A minibinder against an Amphi-Trp domain-containing protein

The surface we are covering belongs to an Amphi-Trp domain-containing protein and consists mostly of beta strands. One strand offers its backbone for pairing, and beside it lies a hydrophobic patch bordered by charged side chains. All the structures and outcomes here come from model predictions, and none from experiment.

The target sequence: MHGKPSNLTAESYNEQIEQLVALKSALARLDCVETMDINHDENGRIRGRVSLRHGERFYNFNETIVDHPVKIVAVYSDDRTETTPDGTRREAVEVRVLIRET

The starting binder, 78 residues long: MKKIKYYELEIRKKKGDSGRDYVVFSLRRDGRTQRFYFLADNVDAEDIREALKFFMKDLSEEDIELITADVIDFLENN

Modelled complex:
């Protein structure tokens, strides 16, 4: 019967939590970030998506991401026509960025 | 332009504001366009599969592999 690696495991778990909190805090300060949904996946790695305001200021988002252990997997847009309350049709664009731990 | 089941697939290369090249593909159906941008020098097949699985709920595994192969082939020839 082997002893469990308690101290190393606990330190690794705390580091994963600190990395996620640091990333979410940094992104929350950016004005280009509208919403975020970032968590650990089933393997304990950071994964998620971030919605950007019309895709503007993507450069600031990218520069922030560089300081964290994640990469931009893809930038995704979903363009569709919508009708405004006054009956005018316009193109609606939703922009999201998929990230994952490197 | 290529059709994947119910979608029109277009793939192109686009230079971003920073001067870096992106591969961009779009899937179009019924007035809706779903578009994906990847850094052309920092993308592999698993990245493309992951993005398709994450954002597209109606693609089969076969469609995902076909789209991924087409994008990789485009990158290799452009």
């Amino acid at each position: 019967m082997h002893g469990k690696p308690s101290n190393l495991t606990a330190e690794s778990y705390n580091e994963q939590i600190e990395q996620l909190v640091a990333l979410k805090s940094a992104l929350a300060r950016l004005d280009c970030v509208e919403t975020m949904d970032i968590n650990h996946d089933e393997n304990g790695r950071i994964r998620g998506r971030v919605s950007l305001r019309h895709g503007e200021r993507f450069y600031n988002f990218n520069e922030t991401i560089v300081d964290h252990p994640v990469k931009i997997v893809a930038v995704y847009s979903d363009d569709r026509t919508e009708t405004t309350p006054d009956g005018t049709r316009r193109e609606a664009v939703e922009v999201r960025v998929l990230i994952r731990e490197t | 332009m290529k059709k994947i089941k119910y979608y029109e697939l277009e793939i192109r290369k686009k230079k971003g504001d920073s001067g870096r090249d992106y591969v961009v593909f779009s899937l179009r159906r019924d007035g809706r366009t779903q578009r994906f941008y990847f850094l052309a020098d920092n993308v592999d097949a698993e990245d493309i599969r992951e993005a398709l699985k994450f954002f597209m709920k109606d693609l089969s595994e076969e469609d995902i592999e076909l789209i991924t192969a087409d994008v990789i082939d485009f990158l290799e020839n452009n």

The binder's fourth strand pairs with target Val75, Ser77 and Asp79, while its first helix lies over target Leu98 and the surrounding basic residues. Each round makes one or more substitutions in the parent sequence, meaning the best binder so far, and is judged against it.

We begin with Phe55→Tyr in the binder's first helix, where the phenylalanine rests against target Tyr76, Arg96 and Leu98. Predicted binding is far weaker, and we keep phenylalanine. The variant cannot be placed reliably on the target, but a plausible reading is that the added hydroxyl lacks room or a hydrogen-bond partner in this patch.

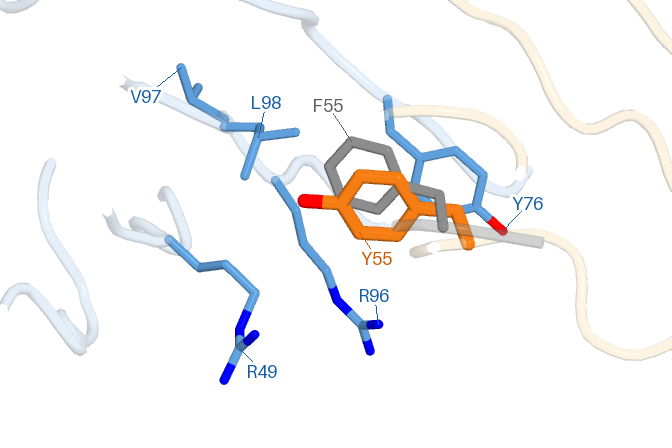
Phe55→Tyr is shown with target Arg49, Tyr76, Arg96, Val97 and Leu98, with the old side chain gray, the new one orange and target residues blue. Throughout, dashed lines are the polar contacts of just the one model drawn; only those that persist from model to model count as bonds in the text.

Round two is Ser18→Asp, at a loop position that has no lasting contact with the target. The predicted effect is positive, and Asp18 enters the parent sequence. It lies against target Tyr59 and hydrogen-bonds to target Asn62, while binder Arg32 gains packing against target Arg80. The carboxylate, a good hydrogen-bond acceptor, probably gives the loop a foothold on a helical part of the target.

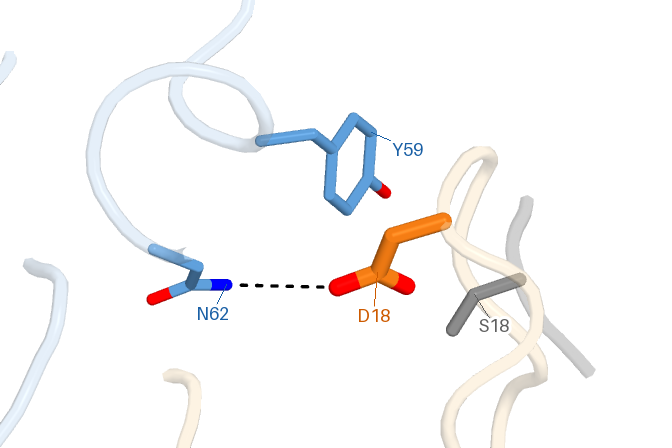
Ser18→Asp appears beside target Tyr59 and Asn62.

Round three combines Arg20→Leu, Asp47→Ala and Phe54→Leu. Binder Arg20, in the third strand, does not engage the target. In the first helix, Asp47 forms salt bridges with target Lys71 and Arg100 and touches Val73, while Phe54 lies on target Arg49 and Leu98. This variant is expected to be a weaker binder and is set aside. Ala47 only grazes target Val73 and Arg100, Leu54 keeps just Arg49, and a backbone hydrogen bond between binder Asn42 and target Lys71 disappears. The lost charge pairing may matter, though we cannot separate the three substitutions.

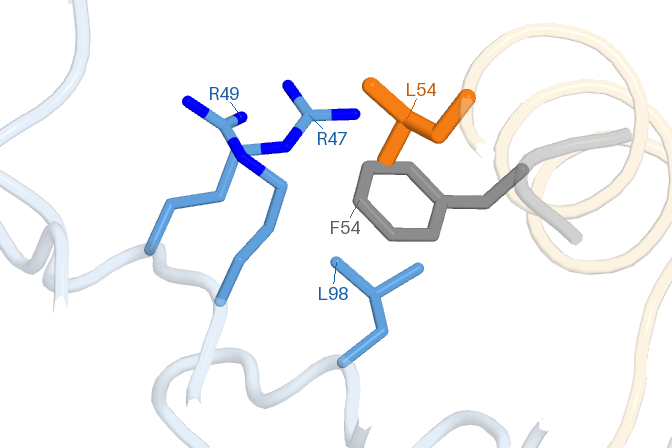
Phe54→Leu is drawn with target Arg47, Arg49 and Leu98.

Next comes Arg35→Lys in the pairing strand. The arginine shares a backbone hydrogen bond with target Ser77 and a salt bridge with target Asp79. Here the predicted effect is strongly negative, so arginine stays. Lysine preserves the backbone bond but loses the salt bridge, and binder Asn42 again lets go of target Lys71. Since lysine keeps the positive charge, these modest changes do not readily explain so large a drop.

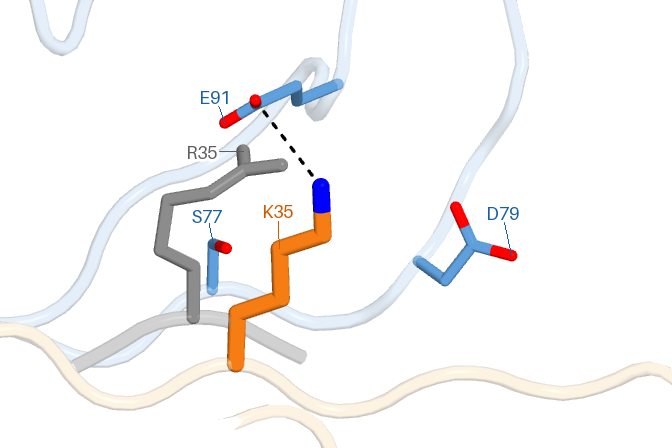
Arg35→Lys is shown with target Ser77, Asp79 and Glu91.

Round five tries Arg35→Leu, replacing the same partner of target Ser77 and Asp79. Predicted binding is much weaker, and the parent sequence stands. No dependable arrangement of the complex emerges. A branched, uncharged side chain may be a poor neighbour for the target's aspartate.

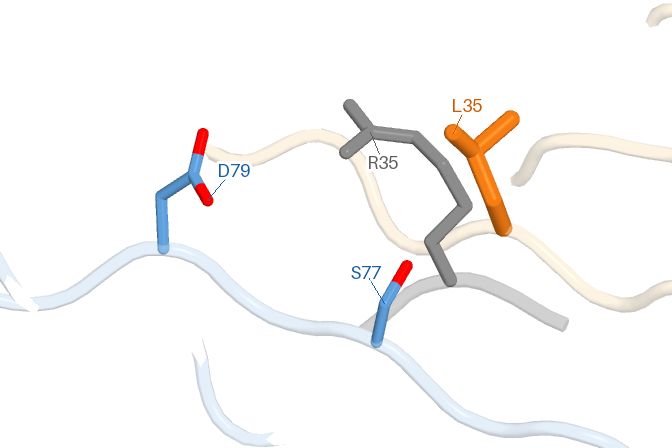
Arg35→Leu appears with target Ser77 and Asp79.

In round six we have Gly31→Asn, in the loop just before the pairing strand, where glycine only brushes target Asp79, Arg80 and Thr81. Predicted binding is stronger, and Asn31 is carried forward. It pairs backbone to backbone with target Thr81 and makes a further hydrogen bond to that residue's main chain. Binder Phe54 also picks up target Arg47. The likely benefit is a longer run of strand pairing.

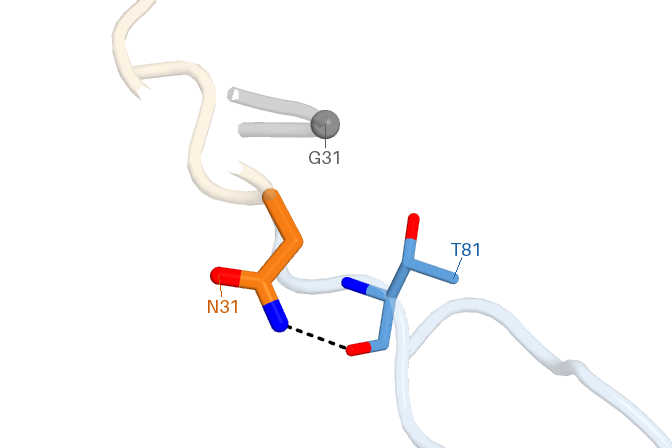
Gly31→Asn is drawn next to target Thr81.

Round seven brings together Arg35→Lys, Phe36→Tyr and Glu50→Met. In the binder's strand, Arg35 holds target Ser77 and Asp79, and Phe36 leans on target Tyr76. From the helix, Glu50 forms salt bridges with target Arg47 and Arg100 and touches Leu98. The result is expected to be a far weaker binder, and none of the three is kept. Its modelled position is too uncertain to read contacts from. Removing an acid from between two arginines could be costly, but this round does not isolate that change.

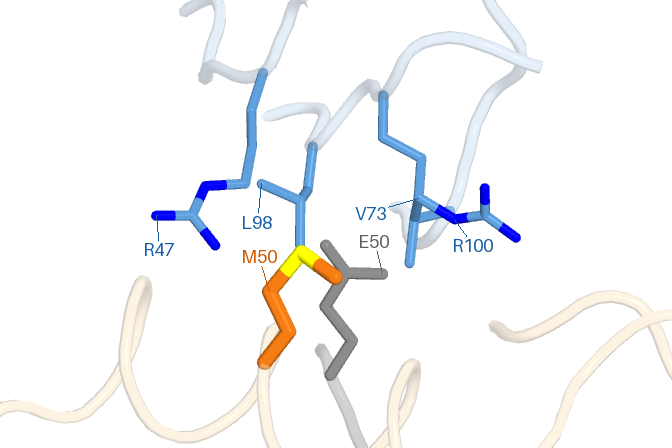
Glu50→Met is shown among target Arg47, Val73, Leu98 and Arg100.

Round eight applies Arg35→Lys alone to the parent sequence that now carries Asn31, with the arginine still bonded to target Ser77 and Asp79. Predicted binding is about the same, and the parent sequence is retained. Lysine keeps only the backbone bond. Binder Tyr22 gains a hydrogen bond to target Asn62, binder Asp17 loses a backbone hydrogen bond with target Tyr59, and binder Phe54 leaves target Arg47. The salt bridge goes at no evident cost, so its loss alone is unlikely to explain round four. Perhaps the longer strand pairing makes this position more forgiving.

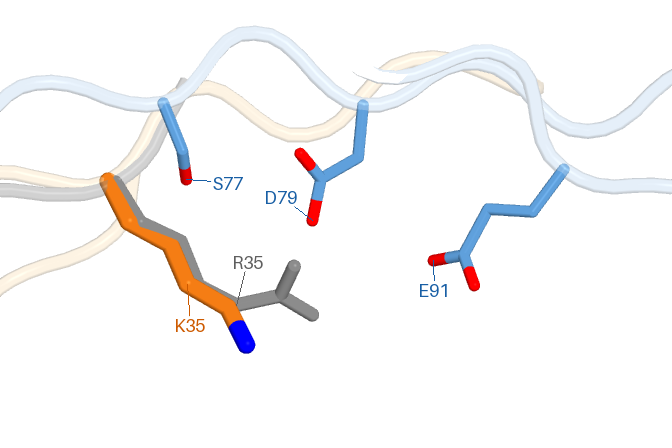
Arg35→Lys appears alongside target Ser77, Asp79 and Glu91.

Round nine makes Asp30→Gly, Phe38→His and Phe54→Val. Binder Asp30 is a loop residue without a regular target partner, Phe38 in the pairing strand covers target Val73 and Ala74, and Phe54 meets target Arg47, Arg49 and Leu98. Together their predicted effect is positive, and all three join the parent sequence. Gly30 remains unengaged, His38 hydrogen-bonds to the backbone of target Val73 while still touching Ala74, and Val54 retains target Arg49 and Leu98.

Elsewhere, binder Asp18 regains its hydrogen bond to target Asn62, while binder Asp17 loses its bond with target Tyr59 and binder Asn31 its additional one with target Thr81. Histidine may help by offering a polar ring to an exposed backbone group, but the credit belongs to the set.

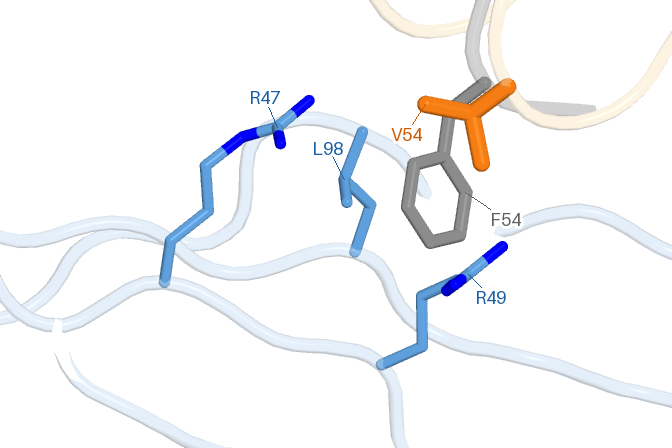
Phe54→Val is drawn with target Arg47, Arg49 and Leu98.

Round ten is Phe36→Ile, at the strand position whose ring lies against target Tyr76. Predicted binding is far weaker, so phenylalanine remains. Isoleucine still touches that tyrosine, and the contacts alone do not account for the result. Possibly a flat aromatic ring fits here, or supports the binder's own fold, in a way a branched side chain cannot.

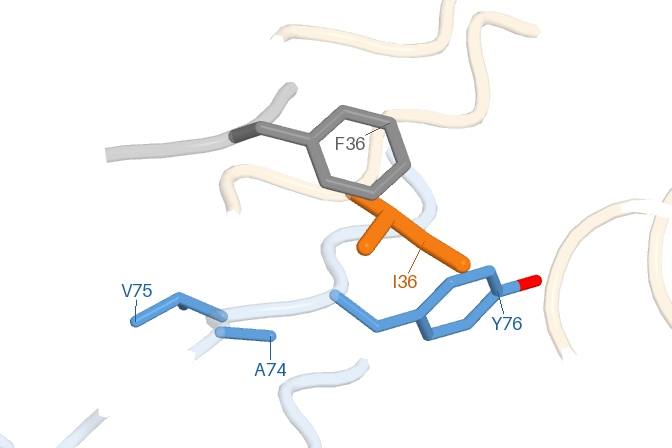
Phe36→Ile is shown with target Ala74, Val75 and Tyr76.

In round eleven, Arg35→Lys is made in the current parent sequence, where arginine again contacts target Ser77 and Asp79. The predicted effect is roughly neutral, and the substitution is not adopted. This time lysine makes both the backbone bond and the salt bridge, although binder Val54 slips off target Arg49. Either basic residue seems to serve in this background.

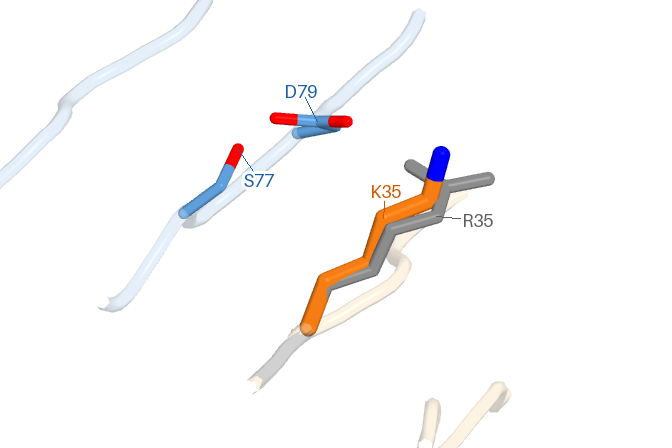
Arg35→Lys is pictured with target Ser77 and Asp79.

Round twelve changes three strand neighbours: Arg35→Lys, Phe36→Ile and Tyr37→Phe. The arginine engages target Ser77 and Asp79, the phenylalanine touches target Tyr76, and the tyrosine both pairs with the backbone of target Val75 and rests against it. We get a large negative predicted effect and discard the variant. There is no trustworthy complex to inspect, but Phe36→Ile did similar harm alone and could be sufficient here.

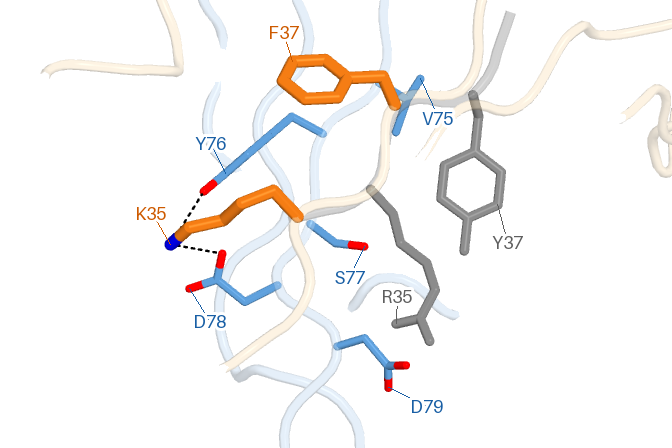
Arg35→Lys and Tyr37→Phe appear along target Val75, Tyr76, Ser77, Asp78 and Asp79.

Round thirteen groups Lys14→His in the second strand, Arg35→Lys, and Glu46→Asp in the first helix. Of the old residues, only Arg35 consistently meets the target, at Ser77 and Asp79. The variant is expected to bind about as well as the parent sequence, which we keep. His14 and Asp46 find no partner, and Lys35 retains just its backbone bond. Binder Asp18 settles against target Tyr59 as binder Val54 loses target Arg49. Once more, the salt bridge at position 35 looks dispensable.

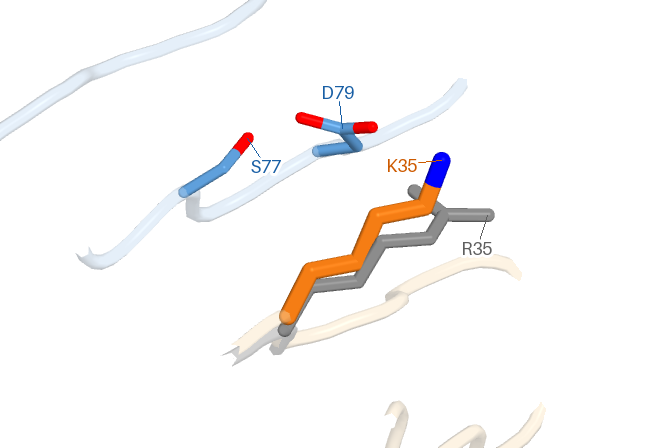
Arg35→Lys is drawn beside target Ser77 and Asp79.

With Phe74→Trp, round fourteen moves to the binder's second helix, at a site outside the interface. Predicted binding is essentially unchanged, and the parent sequence stays. Binder Asn31 recovers its extra hydrogen bond to target Thr81, but the larger ring itself does not reach the target, which probably explains why it matters so little.

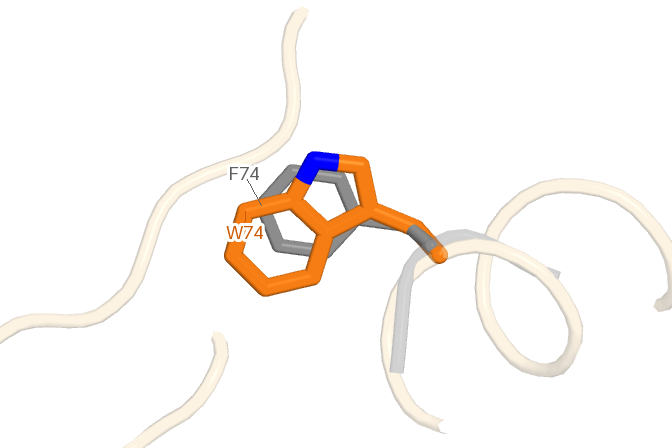
Phe74→Trp is shown with no target residue near enough to draw.

Round fifteen combines Arg35→Lys, Tyr37→Phe and Asp41→Ala. Binder Arg35 contacts target Ser77 and Asp79, Tyr37 sits on target Val75, and Asp41 lies in a loop with no persistent target contact. This is expected to be a much weaker binder, and it is dropped. The prediction settles on no clear binding arrangement. Because lysine alone is tolerated in this parent sequence, suspicion falls on losing the tyrosine hydroxyl, the loop's carboxylate or some combination of the changes. The known contacts cannot decide among them.

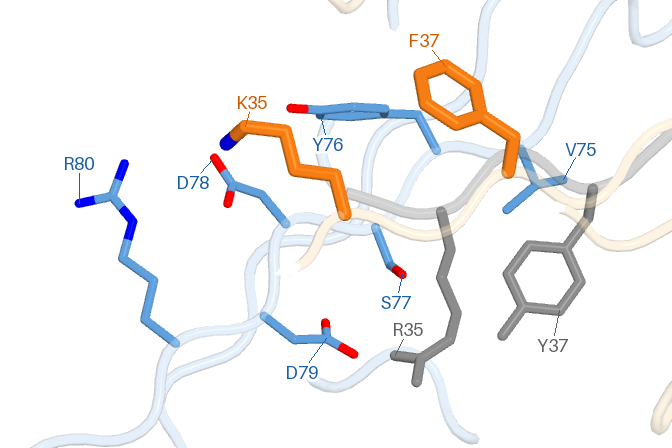
Arg35→Lys and Tyr37→Phe, overlaid on the earlier design's pose, are shown with the target stretch from Val75 to Arg80.

In round sixteen the substitutions are Tyr22→His, Gln34→Glu and Phe55→Val. Tyr22, in the binder's third strand, skims target Phe58 and Asn62. Gln34, in the pairing strand, hydrogen-bonds to target Tyr76 and lies against it, and Phe55 covers target Tyr76, Arg96 and Leu98. The predicted effect is severely negative, and nothing is carried forward. With no reliable placement, we can only infer that shrinking the ring and adding a charge may both disturb the packing around target Tyr76. No single substitution can be blamed.

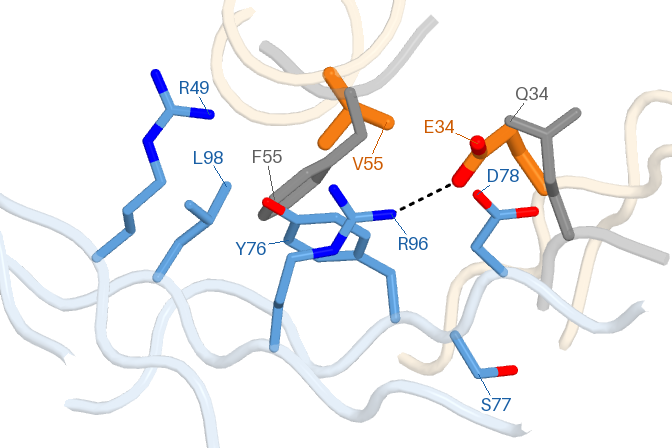
Gln34→Glu and Phe55→Val appear with target Arg49, Tyr76, Ser77, Asp78, Arg96 and Leu98.

Round seventeen is Leu66→Gln in the second helix, where leucine has no sustained contact with the target. Predicted binding hardly moves, and leucine is retained. Glutamine also stays clear of the target, though binder Asn31 again adds its extra bond to target Thr81. Distance from the interface is the likely reason.

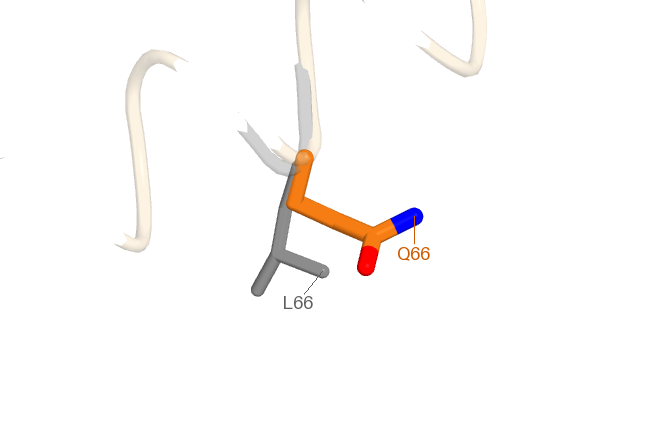
Leu66→Gln is shown without target residues, as none lies close enough.

The best design overall is the one from round nine, carrying Ser18→Asp, Asp30→Gly, Gly31→Asn, Phe38→His and Phe54→Val. Its interface is modelled with confidence, and it is expected to be a far stronger binder than the starting design.

Its sequence: MKKIKYYELEIRKKKGDDGRDYVVFSLRRGNRTQRFYHLADNVDAEDIREALKVFMKDLSEEDIELITADVIDFLENN

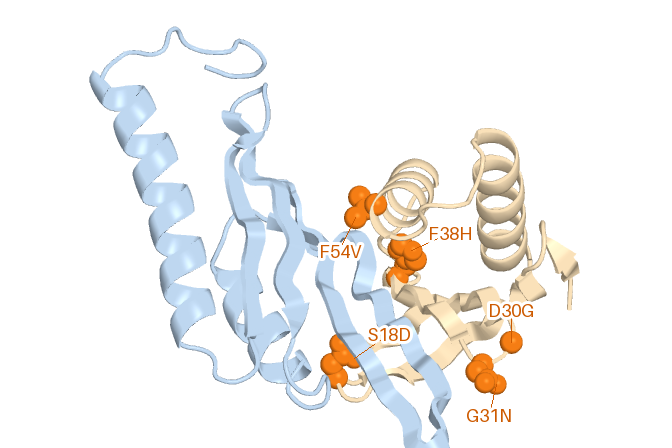
The whole final complex is shown with the target pale blue, the binder pale orange and the side chains that differ from the start as orange spheres.

So what does this target want? The predictions favor a binder strand whose positions 31, 33, 35 and 37 pair with the backbone of target Thr81, Asp79, Ser77 and Val75. They favor asparagine at binder position 31 to extend that pairing, and aspartate at 18 to reach target Asn62. Histidine at 38 and the smaller valine at 54 suit the interface too, though they arrive only as a set with glycine at 30.

Around target Tyr76, the favored design keeps binder Gln34 and phenylalanines at 36 and 55. Its acidic Asp47 and Glu50 face target Lys71, Arg47 and Arg100, although neither acid is tested alone. Binder position 35 prefers a long, basic side chain, with arginine the safer choice and lysine tolerated only in the later parent sequences.

The predictions argue against tyrosine at 55, isoleucine at 36 and leucine at 35, and suggest caution in removing those helix acids or changing binder Tyr37 and Asp41 together. The substitutions tried in the second helix, away from the target, make little predicted difference.